A lone isoleucine, set in a helical stretch of a site that is otherwise mostly loops, is the landmark on this target, the chloroplastic thylakoid lumenal 17.4 kDa protein of flowering plants (Mesangiospermae). The sequence used may cover just one domain.

Target: IKDTLMRTKPCTIRVDMPLQSDRLPPLSTDPNRCEAAFVGNTIGQANGVYDKVLDLRFCDFTNDKNNLKGKTLSAALMSGAKFDGADLTEVVMSKAYAVGASFKGTNFTNAVIDRANFGKADLEGAIFKNTVLSGSTFDEANMKDVDFEDTLIGYIDLQKLCRNTSINEDTRLELGCR

The binder is a 67-residue helical miniprotein, initially without a reliable placement on the target.

Starting design: GPLTEEDKEFIALMLLFALKRAVKRGLSPEQQEEVLERVRTTLEENHNKPIPPLRVIHDIIDEVAAQ

Backbone model:
């Protein structure tokens, strides 16, 4: 995850150096990698220390109502994963890399999802009631019919969220977008 | 194992969440303080386990509110 953050700001990359490859680790070959989400990370699992990264890329958790609630999924790699209709209430997803993941109708009620990257994610109909979203980004995410209620988000992050044109007008009013 | 800086950041975020929920629940300032102390202690003592921290917070709030 630290390596991914280097792409979000200009760095000292010189023009004569070879372009670095994708900074994400290779896809895990562990046949049980998707089921690792049912255990989750410890609090002390160094928020994505990579010898034990939770690699959920391309996993299908559609309509999973029983296995993900309350889990700590901090720093998980979720690109291409499907959580449509899943119950992610009370999860911790701090620093999750959720670029391109699908969360249609996913329930994030009472979750903590700070500093997560939802770029290009499909969040249509997702529920963010009583959710911490501080530092999370939603660039190019589909946020049609997203339900926000009592969400903890900083003013700067809220203004960025308000620029997402897929958010319904009623939802914009509830968020306090201007 | 000792608390890392990342553990401390996580616990601080959990304490902010716990305080907001305790206030919304209508707990007194004394009850709020008890919630925060219990949450801090529990999360610090269990930082190496895959516990559900938000469930821990809700359970503590319910217990304090019932006293």
């Amino acid at each position: 995850i630290k390596d991914t953050l280097m792409r979000t700001k200009p760095c000292t990359i010189r023009v004569d150096m070879p372009l670095q490859s994708d900074r994400l680790p290779p896809l895990s070959t562990d046949p049980n990698r998707c089921e690792a989400a049912f255990v989750g990370n410890t609090i002390g699992q160094a928020n994505g220390v990579y010898d034990k990264v939770l690699d959920l890329r391309f996993c299908d958790f559609t309509n999973d109502k029983n296995n993900l609630k309350g889990k700590t999924l901090s720093a998980a790699l979720m690109s291409g994963a499907k959580f449509d209709g899943a119950d992610l209430t009370e999860v911790v997803m701090s620093k999750a890399y959720a670029v391109g993941a699908s969360f249609k109708g996913t329930n994030f009620t009472n979750a903590v999802i700070d500093r997560a990257n939802f770029g290009k994610a499909d969040l249509e109909g997702a529920i963010f009631k009583n959710t911490v979203l501080s530092g999370s980004t939603f660039d190019e995410a589909n946020m049609k019919d997203v339900d926000f209620e009592d969400t903890l988000i900083g003013y700067i992050d809220l203004q960025k969220l308000c620029r997402n044109t897929s958010i319904n007008e009623d939802t914009r009013l509830e968020l306090g977008c201007r | 194992g000792p608390l890392t800086e990342e553990d401390k950041e996580f616990i601080a975020l959990m304490l902010l969440f716990a305080l907001k929920r305790a206030v919304k629940r209508g707990l007194s300032p004394e009850q709020q303080e008890e919630v925060l102390e219990r949450v801090r202690t529990t999360l610090e003592e269990n930082h190496n386990k895959p516990i559900p921290p938000l469930r821990v917070i809700h359970d503590i709030i319910d217990e304090v509110a019932a006293q």

Nothing here is measured; every structure and effect is a prediction. Each mutant is made from the working design, the best so far, and compared with it.

## Mutant 1: P52Q

With P52Q, the binder is predicted to perform much like the starting design. The new loop glutamine lies against target G70, but the proline version has no dependable pose to compare it with. The contact brings no evident advantage, and P52 stays.

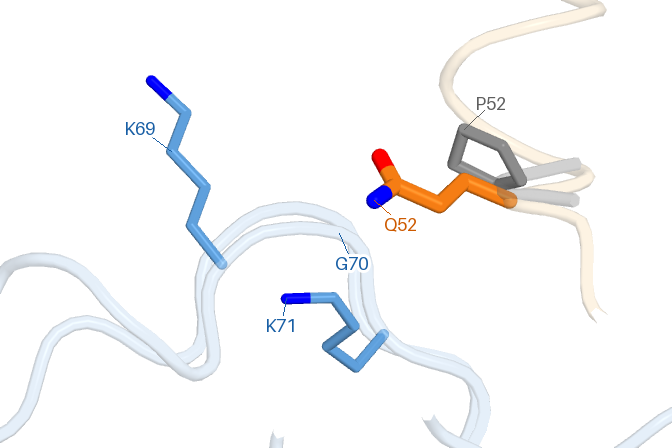
P52Q near target K69, G70 and K71, with the old side chain gray, the new one orange and target residues blue. Dashes in these pictures mark polar contacts in a single prediction; a bond that most other predictions lack is treated as absent in the text.

## Mutant 2: H47R/P50G

The thing to know about H47R/P50G is that it strengthens the predicted interaction. In the binder's loop, R47 makes a main-chain to main-chain hydrogen bond with target I43, while G50 only grazes target G70. Backbone pairing demands a particular geometry and may help fix the binder's position, though neither substitution can take the credit alone. Both enter the working design.

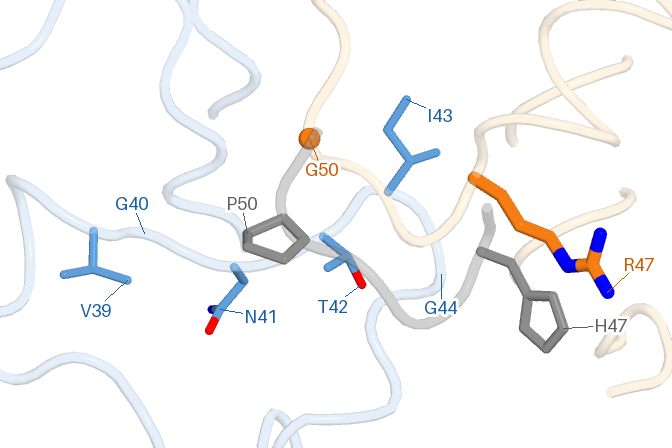
H47R/P50G beside the target stretch from V39 to G44.

## Mutant 3: F10A/R47H

The complex bearing F10A/R47H is expected to be looser than the working design's. Previously F10, in helix 1, rests on target I43 and V92, and R47 pairs with the target backbone at I43; now the binder cannot be placed reliably. Both substitutions plausibly loosen the hold on that isoleucine, and neither is kept.

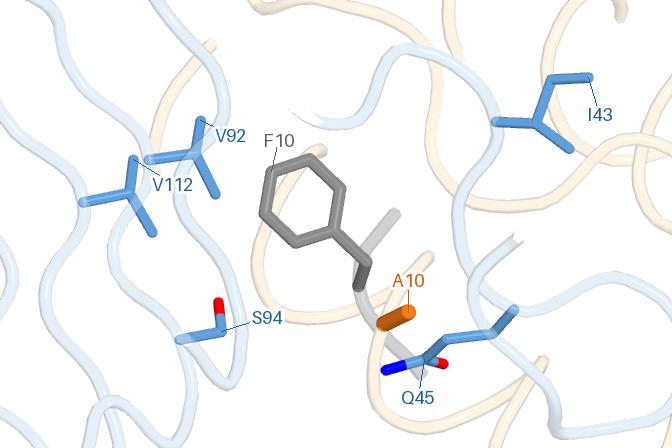
F10A with target I43, V92 and V112.

## Mutant 4: F17Y/N48D

Consider F17Y/N48D, which leaves predicted binding about where it is. In helix 1, F17 lies on target V132 and L152; the tyrosine instead meets V112 and hydrogen-bonds to the N110 backbone. Binder loop position 48 skims the target with either side chain.

The pose shifts: binder L13 moves from target V132 to V112, binder R21 from target N130 to N110, and binder L43 reaches target I43, while binder E6 loses its salt bridge to target K95. Gains and losses appear to cancel, and the working design stands.

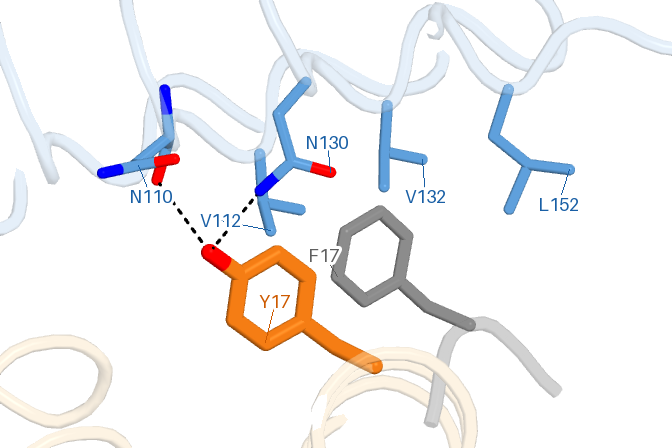
F17Y among target N110, V112, V132 and L152.

## Mutant 5: P53W/L54S

Under P53W/L54S, predicted affinity goes down. In helix 3, P53 sits on target I43 and V92, and L54 on target N110, A111, V112 and V132; the mutant has no trustworthy pose. Tryptophan may be too bulky, or serine too small and polar for this largely hydrophobic patch. The pair is dropped.

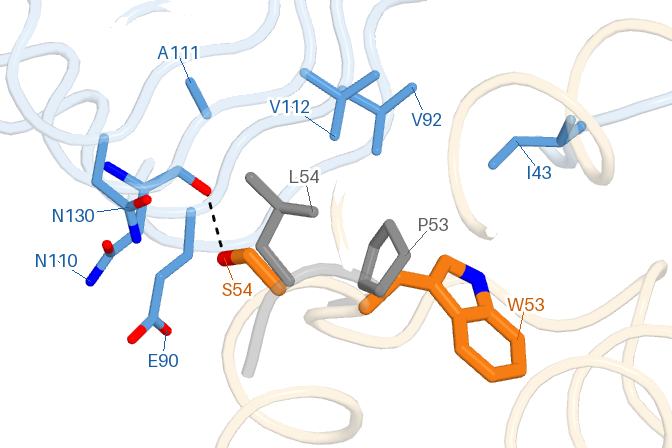
P53W/L54S with target I43, V92 and N110 to V112.

## Mutant 6: D7E/F17Y

In the D7E/F17Y mutant, modelled recognition of the target improves. The longer E7 settles against target G44, which aspartate only brushes, and the ring at binder position 17 again leaves target V132 and L152 for V112.

As the pose shifts, binder F10 gains target A46, and binder L13 and R21 find target V112 and N110, respectively. Binder E6, L13 and K20 give up target K95, V132 and L152. The tyrosine comes with a different partner than in mutant 4, so its own share is unclear. Both substitutions are carried forward.

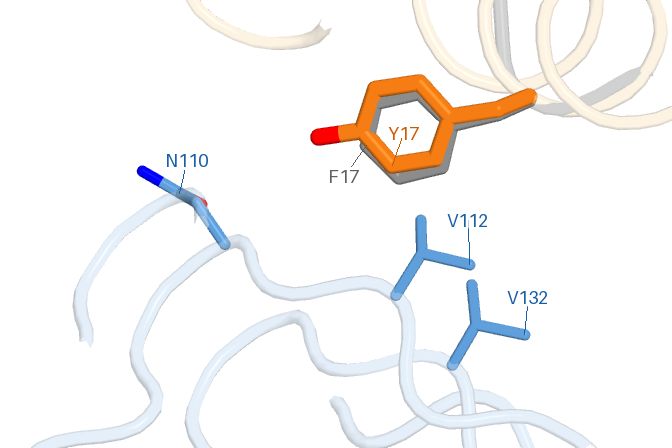
F17Y near target N110, V112 and V132, with the old binder laid onto the new pose.

## Mutant 7: R21K/H58K

With R21K/H58K, the binder is predicted to fall far short of the working design. K21, in helix 1, trades arginine's hydrogen bond to target N110 for one to N130 and a salt bridge with D150. In helix 3, H58 hydrogen-bonds to target E90 and lies against E90 and N110, whereas K58 finds no lasting partner.

Binder L13 and Y17 also come off target V112, and binder L54 off target V92, though binder P53 gains that valine. The lost packing probably outweighs the new polar contacts. Neither lysine is kept.

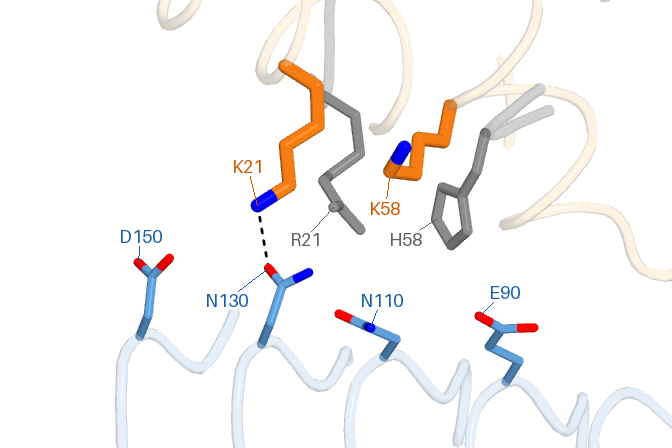
R21K/H58K with target E90, N110, N130 and D150.

## Mutant 8: L13M

The point about L13M is that it strengthens the computed interaction. This helix 1 position keeps target V112 and now also reaches D114, presumably because methionine is longer and more flexible than leucine. A close approach between two positive charges, binder R55 and target K69, also disappears, which may help. M13 joins the working design.

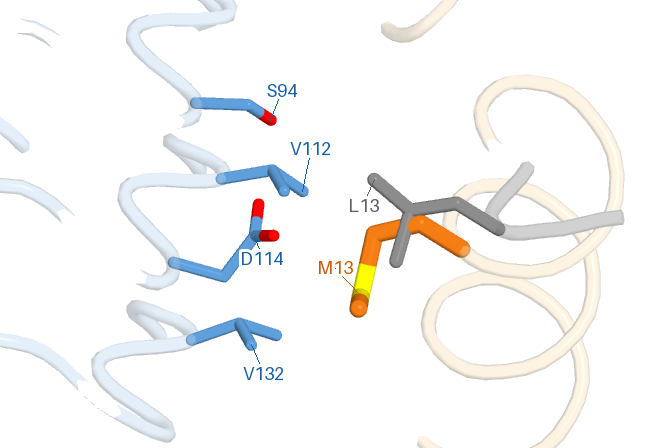
L13M beside target S94, V112, D114 and V132.

## Mutant 9: R21K

The complex with R21K alone is predicted to be looser. In the current model, R21 hydrogen-bonds to target N130 and forms a salt bridge with D150, while lysine scarcely reaches N110 and N130. Lysine does make those bonds in mutant 7, so arginine's longer, forked side chain may simply hold them more dependably. R21 stays.

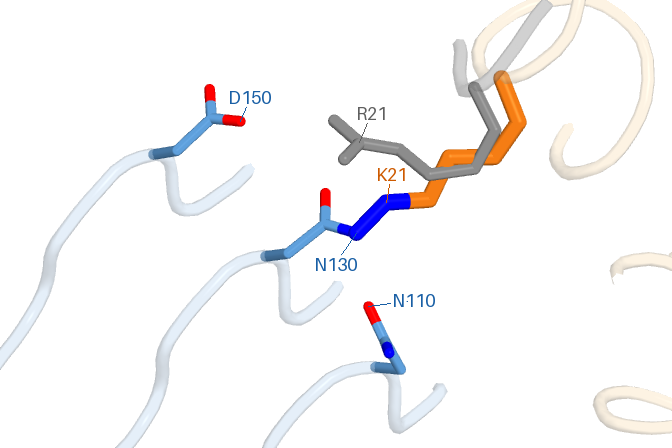
R21K facing target N110, N130 and D150.

## Mutant 10: N48Q/L54N

Take N48Q/L54N, which greatly worsens predicted binding. Binder position 48 remains marginal. L54 covers target E90, V92, A111 and V112, whereas asparagine packs only against E90 and hydrogen-bonds to the backbone of E90, V91 and N110.

Other contacts rearrange, with binder E7 and M14 losing target G44 and V92. The likely reading is that the new hydrogen bonds do not repay stripping water from an amide and losing hydrophobic cover, although the substitutions are not separated. Both are discarded.

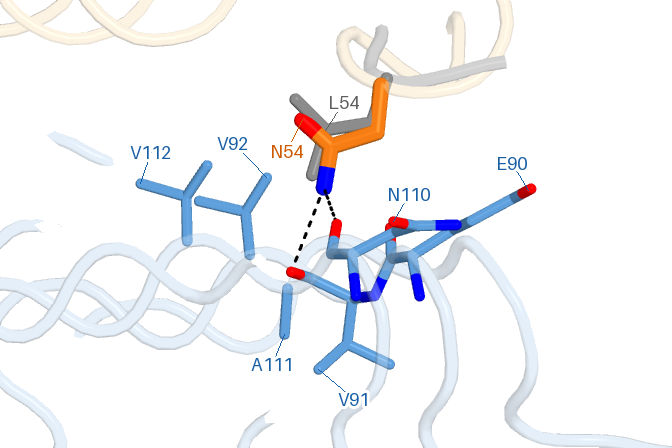
L54N with target E90 to V92 and N110 to V112.

## Mutant 11: R47L

Under R47L, computed affinity falls. R47 pairs its backbone with target I43 and G44 and also leans on I43; leucine retains only the G44 bond. Binder L43 loses target I43 as well, and binder F10 loses target T72. The arginine side chain seems to help seat the loop for backbone pairing, and it is retained.

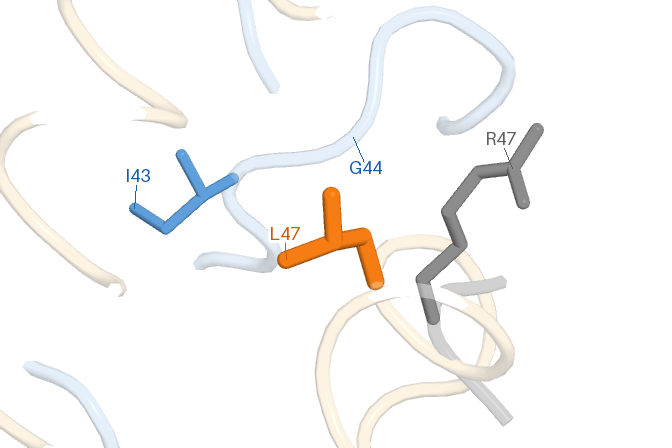
R47L next to target I43 and G44.

## Mutant 12: E7K/E9N

In the E7K/E9N mutant, predicted recognition is far poorer. K7 lies on target G44 just as glutamate does, but N9 forfeits the salt bridge to target R115, and binder F10 slips off target T72. Making this end of helix 1 more positive probably suits it badly to a surface carrying K95 and R115. Both glutamates stay.

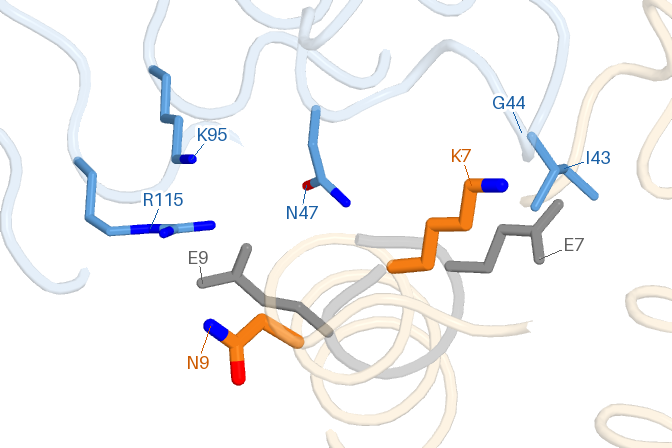
E7K/E9N with target G44, N47, K95 and R115.

## Mutant 13: M14F

With M14F, the binder is predicted to underperform the working design by a wide margin. M14, in helix 1, spans target V92 and V112; phenylalanine touches only V92, and binder F10 loses target T72. A rigid ring apparently cannot follow this surface as a flexible chain does. M14 remains.

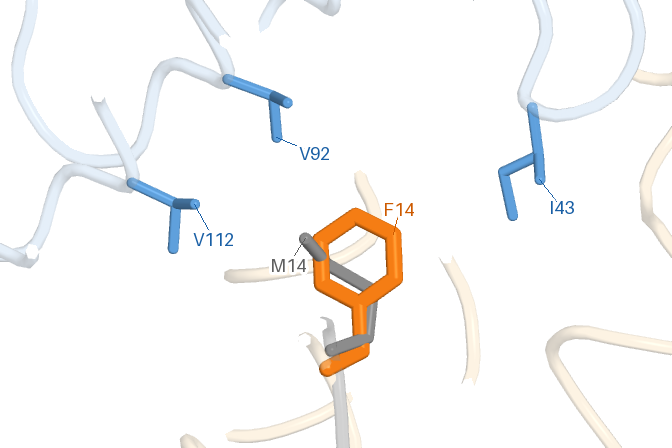
M14F among target I43, V92 and V112.

## Mutant 14: Y17F

What matters about Y17F is that it sharply weakens the modelled interaction. The ring still lies on target V112 and V132, but loses its packing against N110 and its hydrogen bond to that residue's backbone. Binder R55 also returns near the like charge of target K69. Only the hydroxyl is removed, so this isolates its value in the present design, probably as an anchor for the ring. Y17 is kept.

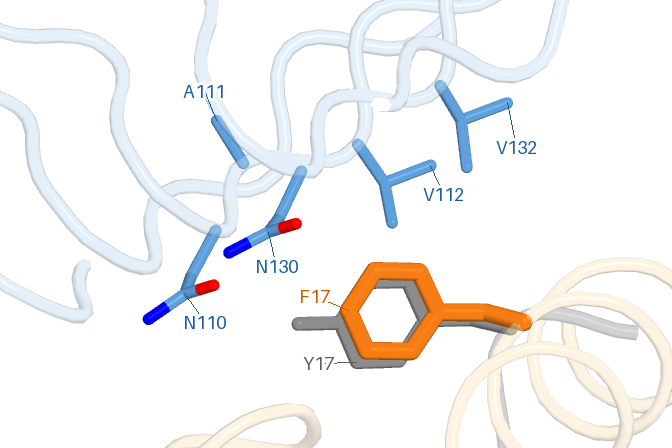
Y17F beside target N110, V112, N130 and V132.

## Mutant 15: E6M/L54K

The complex carrying E6M/L54K is expected to be looser. Beforehand, the backbone of E6 hydrogen-bonds to target N47, and L54 covers target E90, V92, A111 and V112; afterwards no convincing pose emerges. A charge on that hydrophobic patch is the likelier culprit, but E6M may contribute. Neither is adopted.

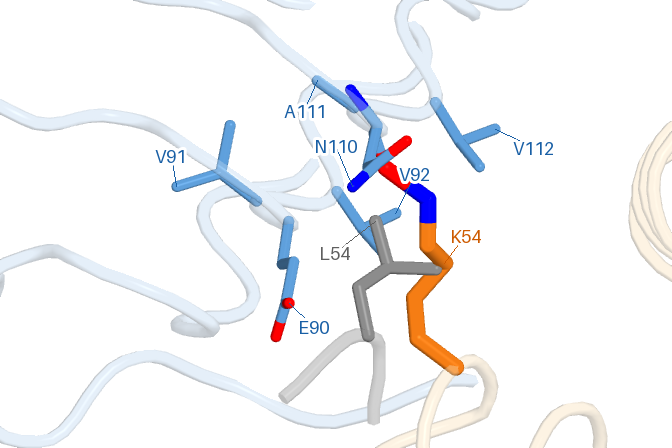
L54K with target E90, V92, A111 and V112.

## Mutant 16: Y17R/H58F

Consider Y17R/H58F, which makes predicted binding much worse. R17 keeps target V112 and hydrogen-bonds to the N130 backbone, but gives up tyrosine's contacts with N110 and V132. F58 retains target N110 and adds E90, and binder E7 gains target I43. The visible losses point to binder position 17, where arginine may replace a flat ring poorly, though H58F is not cleared. The working design is unchanged.

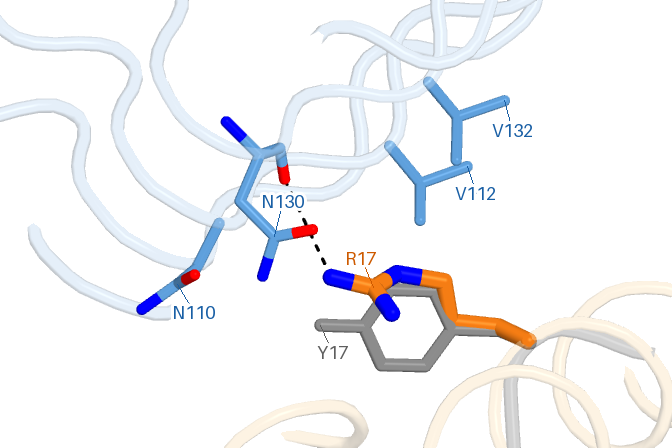
Y17R near target N110, V112, N130 and V132, with the old binder superposed on the new pose.

## Mutant 17: K24H

Under K24H, predicted affinity goes up. K24, in helix 1, lies against target D150 and forms a salt bridge with it, while histidine hardly makes contact. The contacts do not explain this gain. H24 is carried forward.

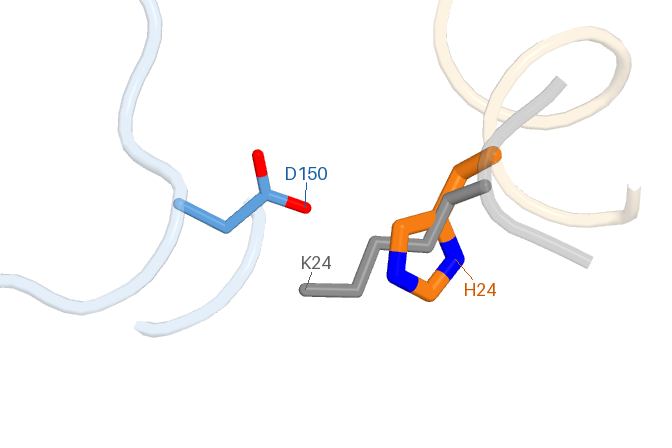
K24H beside target D150.

## What the target wants

The best design overall is mutant 17, carrying D7E/L13M/F17Y/K24H/H47R/P50G. It is predicted to bind far better than the start, with a confidently modelled interface.

Final design: GPLTEEEKEFIAMMLLYALKRAVHRGLSPEQQEEVLERVRTTLEENRNKGIPPLRVIHDIIDEVAAQ

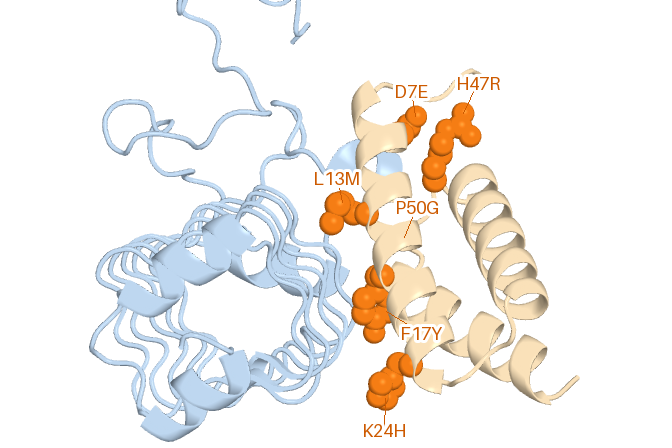
The final complex, with the target pale blue, the binder pale orange and side chains that differ from the start as orange spheres.

The predictions favor a well-fitted hydrophobic face over target I43, V92 and V112. On the binder, that means an aromatic F10, flexible methionines at 13 and 14, and leucine at 54. Position 17 does best with tyrosine, whose ring covers target V112 while its hydroxyl finds target N110 or, in the final model, N130. Arginine is preferred at binder position 47, where the loop backbone pairs with target I43 and G44.

Around this core, the models favor complementary charge: binder E9 against target K95 and R115, binder K20 against target D150, and binder R55 against target E90. Binder E7, R21 and H58 are worth retaining, although R21 is not among the final contacts and the other two are only changed alongside other positions. Histidine is preferred to lysine at binder position 24, so not every salt bridge needs preserving.

The predictions argue against phenylalanine at binder positions 14 or 17, lysine at 21 and leucine at 47. Less directly, the paired substitutions warn against polar or charged residues at 54 and against making the start of helix 1 more positive. New hydrogen bonds generally look like a poor trade when they cost packing on the target's valines.